Side-chain replacements in a minibinder for 6-hydroxypseudooxynicotine dehydrogenase

The target is subunit beta of the 6-hydroxypseudooxynicotine dehydrogenase complex from Actinomycetes.

Target sequence: MGNDQHHSATTLRVNGKPHTLTVDHRRVLLDLLREDLGLTGAKKGCDHGQCGACTVLVDGRRVNSCLLFAVALDGCEVTTVEGLSGDGEEPHPLQRAFLERDAFQCGYCTPGQICSAVGVLAEAAAGHPSHVTAPGAPSGEPVPLDRDEIRERLSGNLCRCGAYPRIAEAVEDVIP

Starting binder: DDFEFYEKILRILFAQLSKQEGNYAIVERFFKKIKEIVEKYKDNDEAQKKLLSLIDFYLDEIKKLRQ

Backbone model:
């Protein structure tokens, strides 16, 4: 198996482990994770980037894995909800906070919400604004995550079970 | 077809850039890779040419956003 007009050899790290696969150019990251690697935490939702159930982290940035072709991620680091705790078997602080706050009901959106929340914390710490961030906020300084900031930043992750208030509480619990 | 699929994904990703400026580098890398893939099609028809022009337009727009 090698490169041809419709396939490429692609290497990416997933949850700290390198994988080299011959991949069809139209293979989205979500399908690679679920079907080729057996990592089923990220869920297939709308497949159009509107629900967020497929959210994972690429190089620490939250992305909709249903929108990214795996061949374009050669050399990238992918983290799914399964990899947030690393090898230590202890939950990531956000995973623990979600459990402690009961921040889910059916659990279908929960892996995407947790990955999105990890990305939101990193974005705010890096000073990246949202639509509700005050216009005069200092450039490059962390954005304080109040409830409005958390709600706005997570609005791309739909929760049909009505767990948003508890999701916001779980995120607040892990803010330093 | 493949070109319609690529075009749909490119438009969705570009529309999302304003929400997550930290993703410009990932999206630019993604668009460059899609350009490479589309360039390898042998037929070089009008749909291919239109898609390549769209990709180049988006890459120019991303460069402006990163400045």
């Amino acid at each position: 198996m090698g490169n041809d007009q419709h396939h490429s050899a692609t290497t990416l790290r997933v949850n700290g482990k390198p994988h080299t696969l011959t991949v069809d150019h139209r293979r989205v990251l979500l399908d690679l994770l679920r079907e080729d690697l057996g990592l089923t935490g990220a869920k297939k939702g709308c497949d159009h980037g509107q629900c967020g159930a497929c959210t994972v982290l690429v190089d620490g940035r939250r992305v909709n894995s249903c929108l990214l072709f795996a061949v374009a991620l050669d050399g990238c680091e992918v983290t799914t909800v399964e990899g947030l705790s690393g090898d230590g078997e202890e939950p990531h602080p956000l995973q623990r906070a979600f459990l402690e706050r009961d921040a889910f009901q059916c659990g279908y959106c929960t892996p995407g919400q947790i990955c999105s929340a990890v990305g939101v914390l990193a974005e705010a710490a890096a000073g990246h604004p949202s639509h509700v961030t005050a216009p005069g906020a200092p450039s490059g300084e962390p954005v304080p995550l109040d409830r409005d900031e958390i709600r706005e930043r997570l609005s791309g992750n739909l929760c049909r079970c009505g767990a948003y208030p508890r999701i916001a509480e779980a995120v607040e619990d892990v803010i330093p | 077809d493949d070109f319609e699929f690529y075009e749909k994904i490119l438009r969705i990703l570009f529309a999302q850039l304003s929400k997550q400026e930290g993703n410009y580098a990932i999206v630019e890398r993604f668009f460059k890779k899609i350009k490479e893939i589309v360039e390898k099609y042998k037929d070089n028809d009008e749909a291919q040419k239109k898609l390549l022009s769209l990709i180049d337009f988006y890459l120019d727009e991303i460069k402006k956003l990163r400045q």

All structures and effects of sequence changes described here come from computed predictions, not measurements.

What does Glu21Lys do in the binder's second helix? It is predicted to be neutral, so the starting design remains the incumbent, the best so far. The glutamate only grazes target His128 and Pro129, and lysine finds no lasting partner, suggesting that charge matters little here.

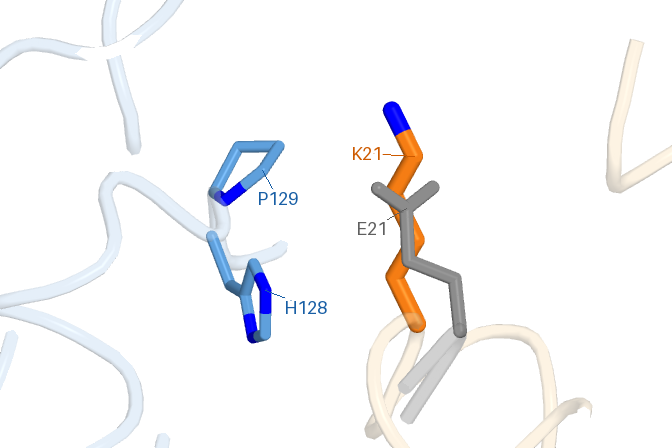
Glu21Lys near target His128 and Pro129, with the old side chain gray, the new one orange and target residues blue. These views use one predicted model apiece and draw its polar contacts as dashes; the text goes by what most predictions agree on, which may be fewer bonds.

How does Lys40Ser fare? This mutant comes out ahead in the prediction and becomes the incumbent. Lysine brushes target Gln5 and serine has no steady contact, so the site itself explains little. The benefit may be indirect: binder Leu10 now meets target Phe69, binder Phe30 reaches target Leu73, and binder Arg29 forms a salt bridge with target Asp59.

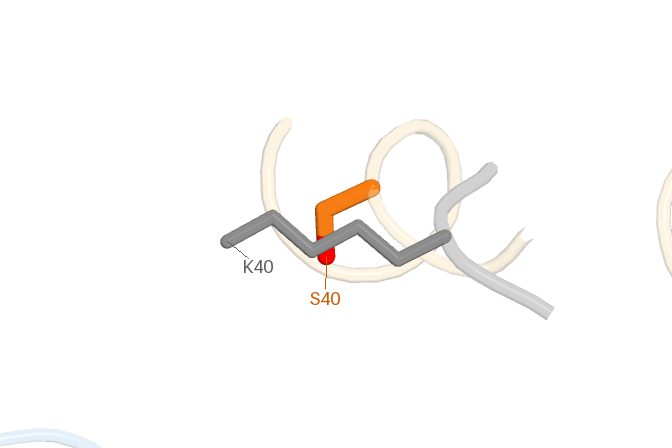
Lys40Ser, with no target residue close enough to draw.

What follows from Phe30His? It is predicted to strengthen binding greatly and is kept. Phenylalanine lies against target Leu68 and Leu73; histidine retains both, adds Phe69 and Ala72, and hydrogen-bonds to the Phe69 backbone. A ring with polar nitrogens probably suits this mix of nonpolar side chains and accessible backbone. Nearby, binder Arg29 trades its salt bridge for a hydrogen bond to the backbone of target Ala72.

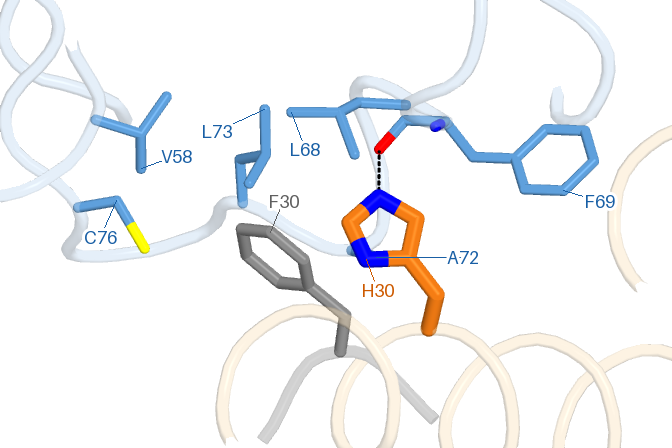
Phe30His among target Leu68, Phe69, Ala72 and Leu73.

Does removing a hydroxyl through Tyr6Phe matter? The replacement is predicted to be harmless but brings no gain, and is not kept. Either ring rests against target His25, Arg26 and Phe69, so the hydroxyl seems dispensable.

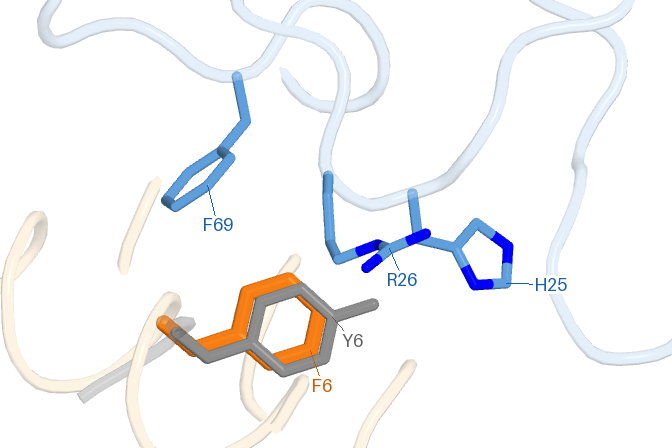
Tyr6Phe beside target His25, Arg26 and Phe69.

What happens with Phe5Leu, Ile12Phe and Leu13Arg together? The mutant comes out far behind in the prediction. Binder positions 5 and 12 keep their partners, while Arg13 presses on target Leu67 and Leu68, and binder Leu10 and His30 lose some packing. A charge against those leucines is a plausible cost, though no replacement is tested alone.

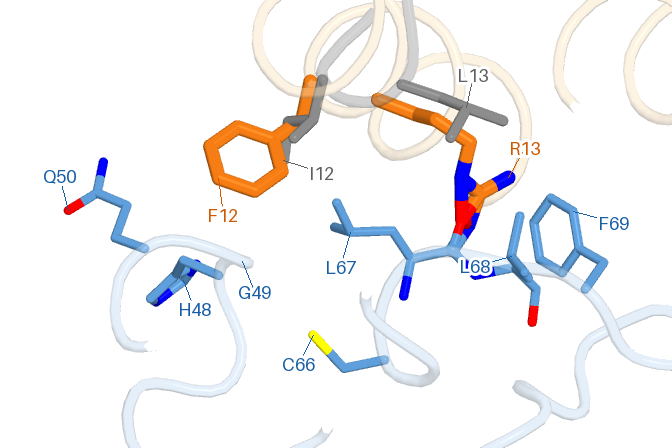
Ile12Phe and Leu13Arg near target His48, Leu67 and Leu68.

And Phe5Tyr with Tyr6Asn and Ile37Asn? These are expected to reduce affinity sharply. The original residues cover target His25, Arg26 and Phe69, but the mutant cannot be placed reliably, so its contacts are unknown. Small, polar asparagines may supply too little packing surface.

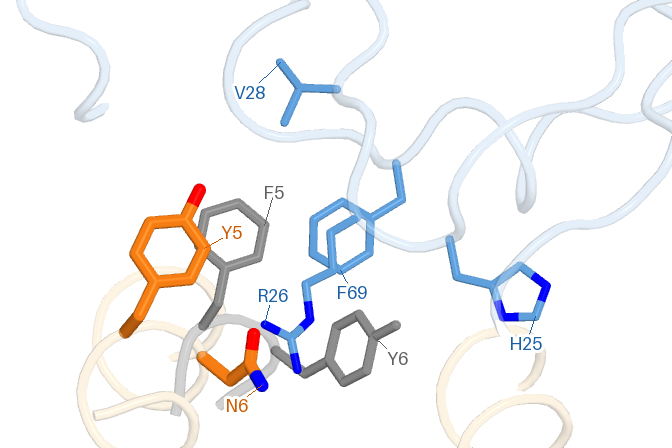
Tyr6Asn and Phe5Tyr with target His25, Arg26, Val28 and Phe69.

How do Gly22Glu, His30Val and Lys33Leu compare with the incumbent? Together they are predicted to be deleterious. Valine cannot make histidine's hydrogen bond and no longer reaches target Leu68 or Leu73, while binder Glu22 approaches the like charge of target Glu123. Either could contribute. Binder Leu33 preserves lysine's contacts with target Val71 and Ala72.

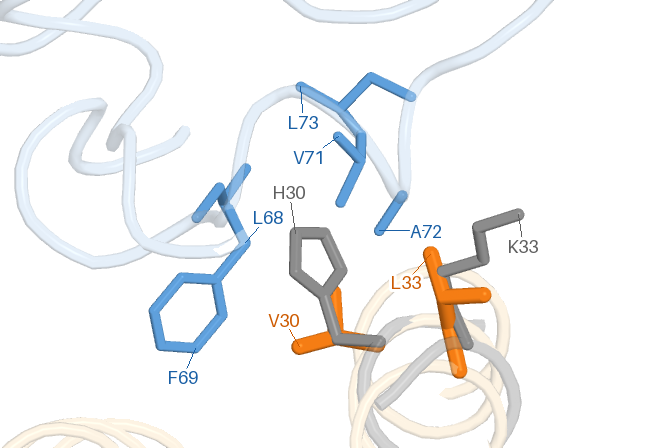
His30Val and Lys33Leu beside target Leu68, Phe69, Val71, Ala72 and Leu73.

What if Gly22Glu comes with Asp2Trp and Arg29Val? This combination is predicted to weaken binding. Tryptophan lies against target His6 and Arg26 but forfeits the salt bridge to Arg26, and valine gives up arginine's hydrogen bonds to the backbone of target Ala72 and Asp74. Binder Glu22 again sits near target Glu123, leaving several possible causes.

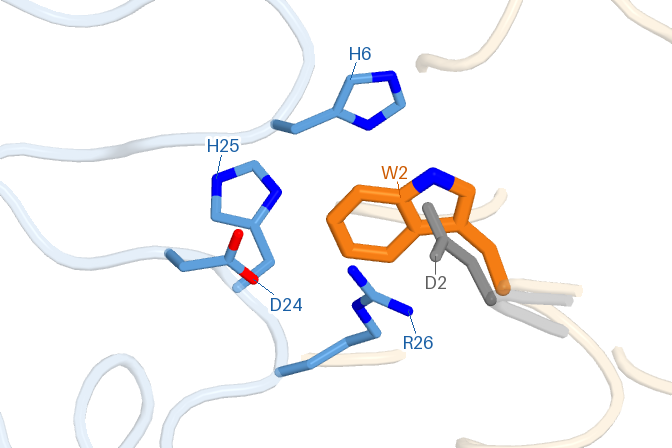
Asp2Trp near target His6 and Arg26.

What is the effect of Leu13Met, Gln20Ala and Ile26Ala? They are predicted to be very harmful as a set. Binder positions 13 and 20 have little contact before or after. Shortening Ile26, however, removes packing against target Val58 and Leu68, and binder Arg29 loses its bonds to the target backbone, which suggests a loosened second helix.

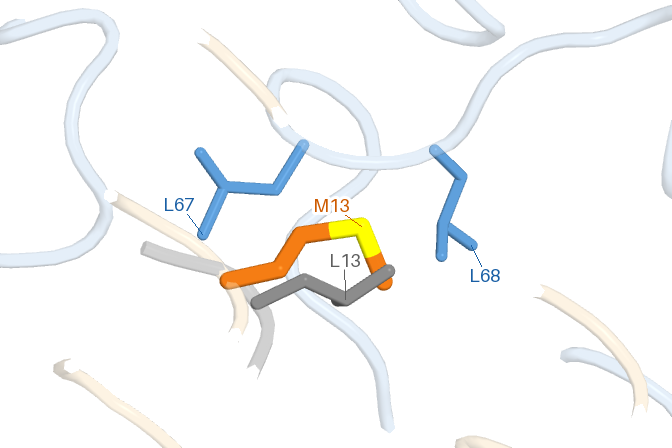
Leu13Met beside target Leu67 and Leu68.

Where do Phe5His, Lys33Arg and Ile34Val leave the design? It comes out about level in the prediction, and the incumbent stays. Binder His5 adds a hydrogen bond to the backbone of target Arg26, binder Arg33 bonds to target Ser8 and the Val71 backbone, and valine still touches target Phe69. The new bonds may merely replace bonds to water, or be offset by binder Leu10 leaving Phe69.

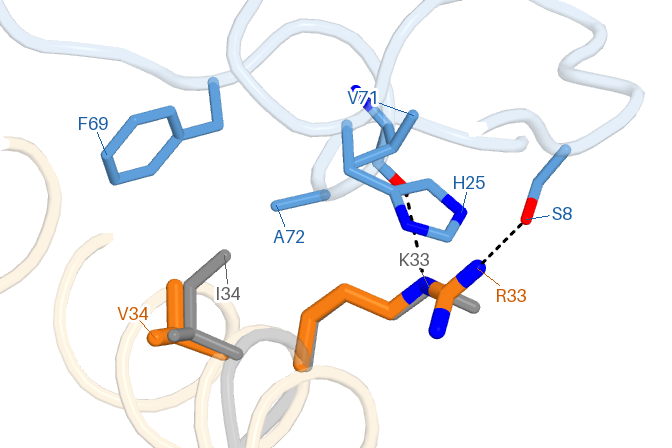
Lys33Arg and Ile34Val near target Ser8, Phe69, Val71 and Ala72.

What about Asp1Ser, Ile12Arg and Leu13Met? This mutant is expected to enhance affinity, and all three replacements carry forward. Arginine keeps isoleucine's contacts with target His48 and Leu67 and adds a hydrogen bond to the Asp47 backbone. Methionine settles against target Leu67 and Phe69, whereas leucine only skimmed the surface, and binder Leu17 gains target Val63. Position 1 stays out of contact. Closer packing may help, but the credit cannot be assigned to one replacement.

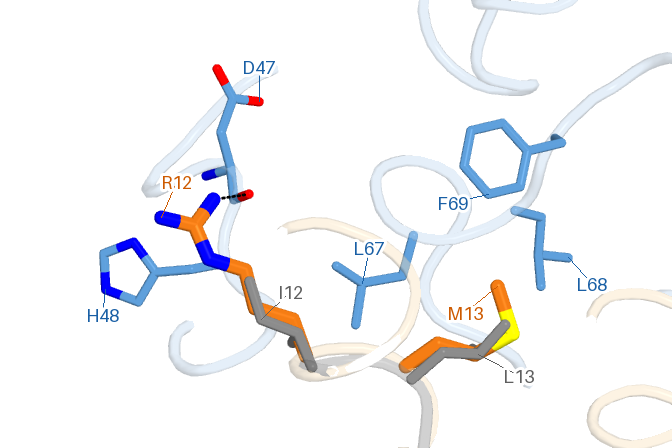
Ile12Arg and Leu13Met with target Asp47, His48, Leu67 and Phe69.

How does the larger side chain of Asn23Phe fare? It falls behind the new incumbent in the prediction. Asparagine lightly touches target Arg61, Arg62 and Val63. Phenylalanine leans on Val63, but binder Leu17 loses that same partner and binder Met13 loses target Leu67, so the ring may displace useful packing.

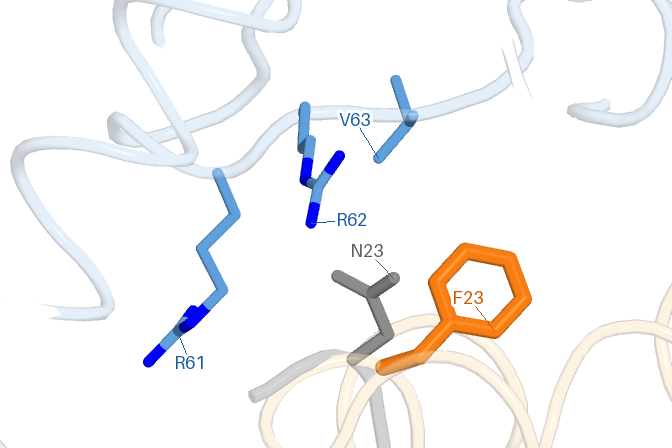
Asn23Phe beside target Arg61, Arg62 and Val63.

What does reversing a charge with Arg12Glu do? Predicted binding is about unchanged, and arginine stays. Glutamate loses the bond to the backbone of target Asp47 yet still lies along His48 and Leu67. That bond is therefore unlikely to explain the earlier gain.

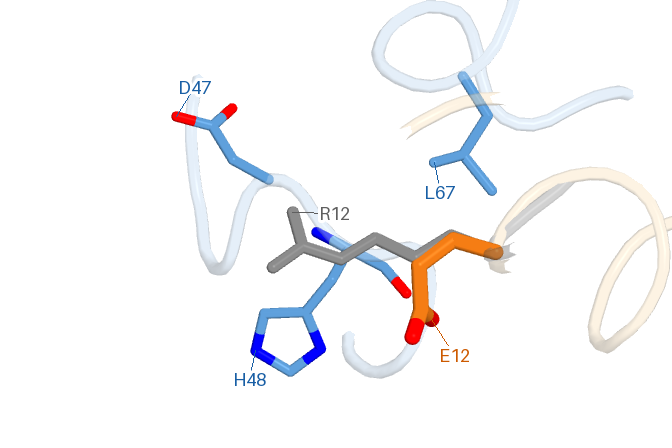
Arg12Glu near target Asp47, His48 and Leu67.

And Arg12Lys together with Arg29Gln and Lys33Glu? A large loss of affinity is expected. Lysine also drops the bond to target Asp47, which seemed dispensable, so suspicion falls on the other replacements. Glutamine loses arginine's hold on target Ala72, Asp74 and Cys76, and glutamate keeps target Ala72 but not Val71. Making this stretch less positive may also be unfavorable near the acidic Asp74.

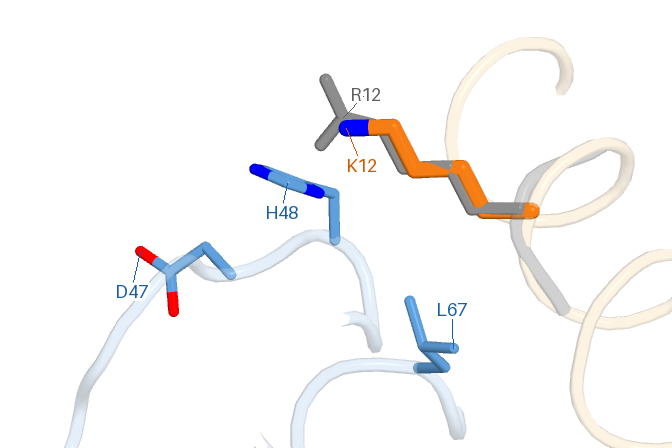
Arg12Lys near target Asp47, His48 and Leu67.

Does Ile34Leu make a difference? It is predicted to be neutral and is not adopted. Leucine meets target Phe69 just as isoleucine and valine do, suggesting that the exact aliphatic shape is unimportant.

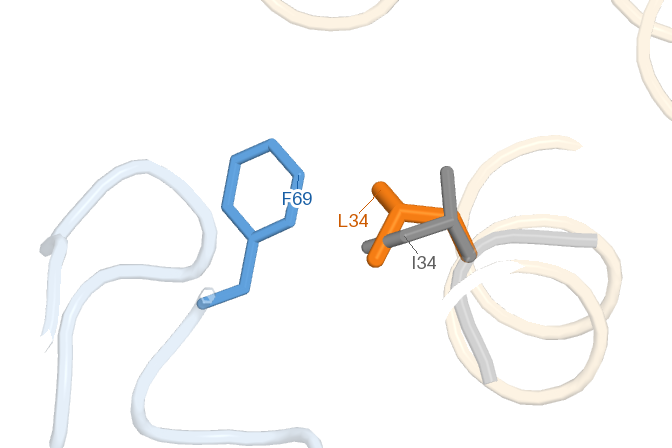
Ile34Leu beside target Phe69.

What comes of Tyr6Glu, Asn23Phe and Lys33Trp? The set is predicted to be strongly deleterious, and the binder docks differently. Position 6 loses its contacts with target His25, Arg26 and Phe69. Binder Phe23 moves to target His6, His25 and Arg26, and binder Trp33 to target His48 and Leu67. As with Tyr6Asn, losing the ring may undermine the original arrangement, though neither case isolates it.

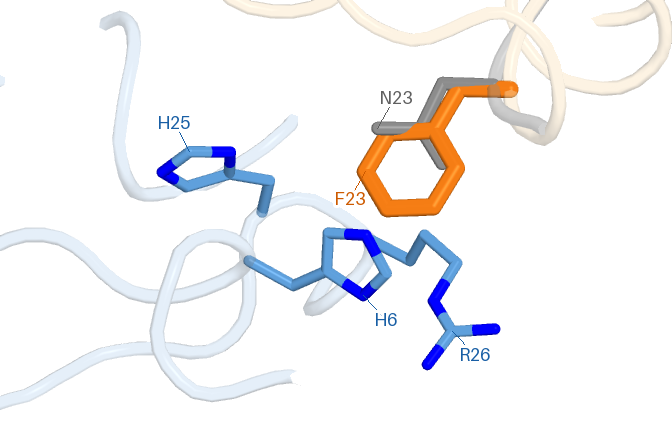
Asn23Phe near target His6, His25 and Arg26, with the old binder laid onto the new pose.

What does Phe5Tyr do on its own? It is predicted to be harmless, with no advantage over the incumbent, which stays. Tyrosine gains a hydrogen bond to the backbone of target Arg26 but loses contact with Phe69, apparently an even trade. This points toward the asparagines as the trouble in the earlier mutant containing Phe5Tyr.

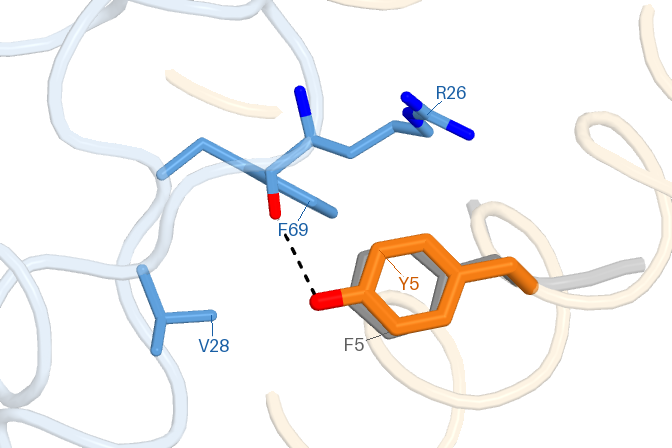
Phe5Tyr with target Arg26, Val28 and Phe69.

How about lengthening an acid through Asp2Glu? Affinity is expected to stay about the same, and aspartate is retained. Its salt bridge with target Arg26 gives way to glancing contact with His6 and Arg26, while binder Tyr41 gains a hydrogen bond to target His6. The bridge may be minor, or its loss compensated.

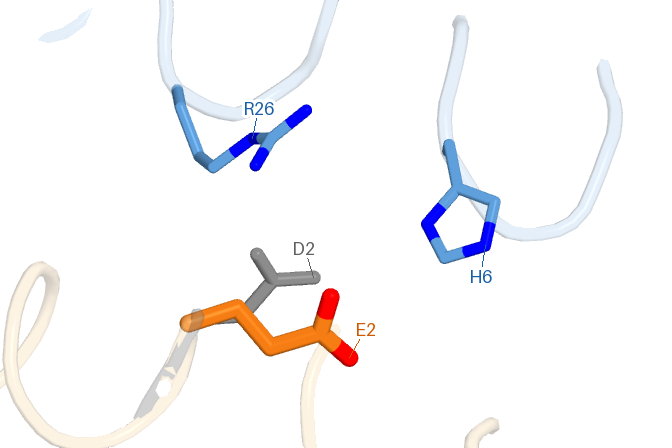
Asp2Glu near target His6 and Arg26.

Which design is best overall? The last incumbent, carrying Asp1Ser, Ile12Arg, Leu13Met, Phe30His and Lys40Ser, comes out far ahead of the start in the prediction, with a confidently modelled interface.

Final binder: SDFEFYEKILRRMFAQLSKQEGNYAIVERHFKKIKEIVESYKDNDEAQKKLLSLIDFYLDEIKKLRQ

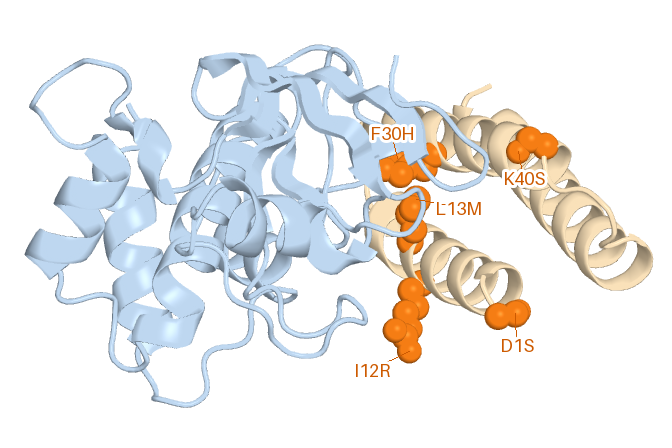
The final complex, with the target pale blue, the binder pale orange and side chains that differ from the start as orange spheres.

What does this target want from a binder? The predictions favor two helices covering the largely nonpolar target stretch from Leu67 to Leu73, with binder Ile9, Leu10, Met13 and Ile34 gathered around target Phe69. The clearest preference is for histidine at binder position 30, which both packs and bonds to the target backbone. Combined replacements suggest, less firmly, keeping an aromatic ring at 6, a bulky aliphatic side chain at 26, arginine at 29 to reach the backbone of target Ala72 and Asp74, and lysine or arginine at 33. Serine is favored over lysine at 40, apparently indirectly.

Binder positions 2, 5, 12, 21 and 34 tolerate some variety, and an extra hydrogen bond does not by itself improve predicted binding. The predictions disfavor phenylalanine at 23 and, on the evidence of combinations only, arginine at 13, glutamate at 22 or 33, and asparagine or glutamate in place of the ring at 6.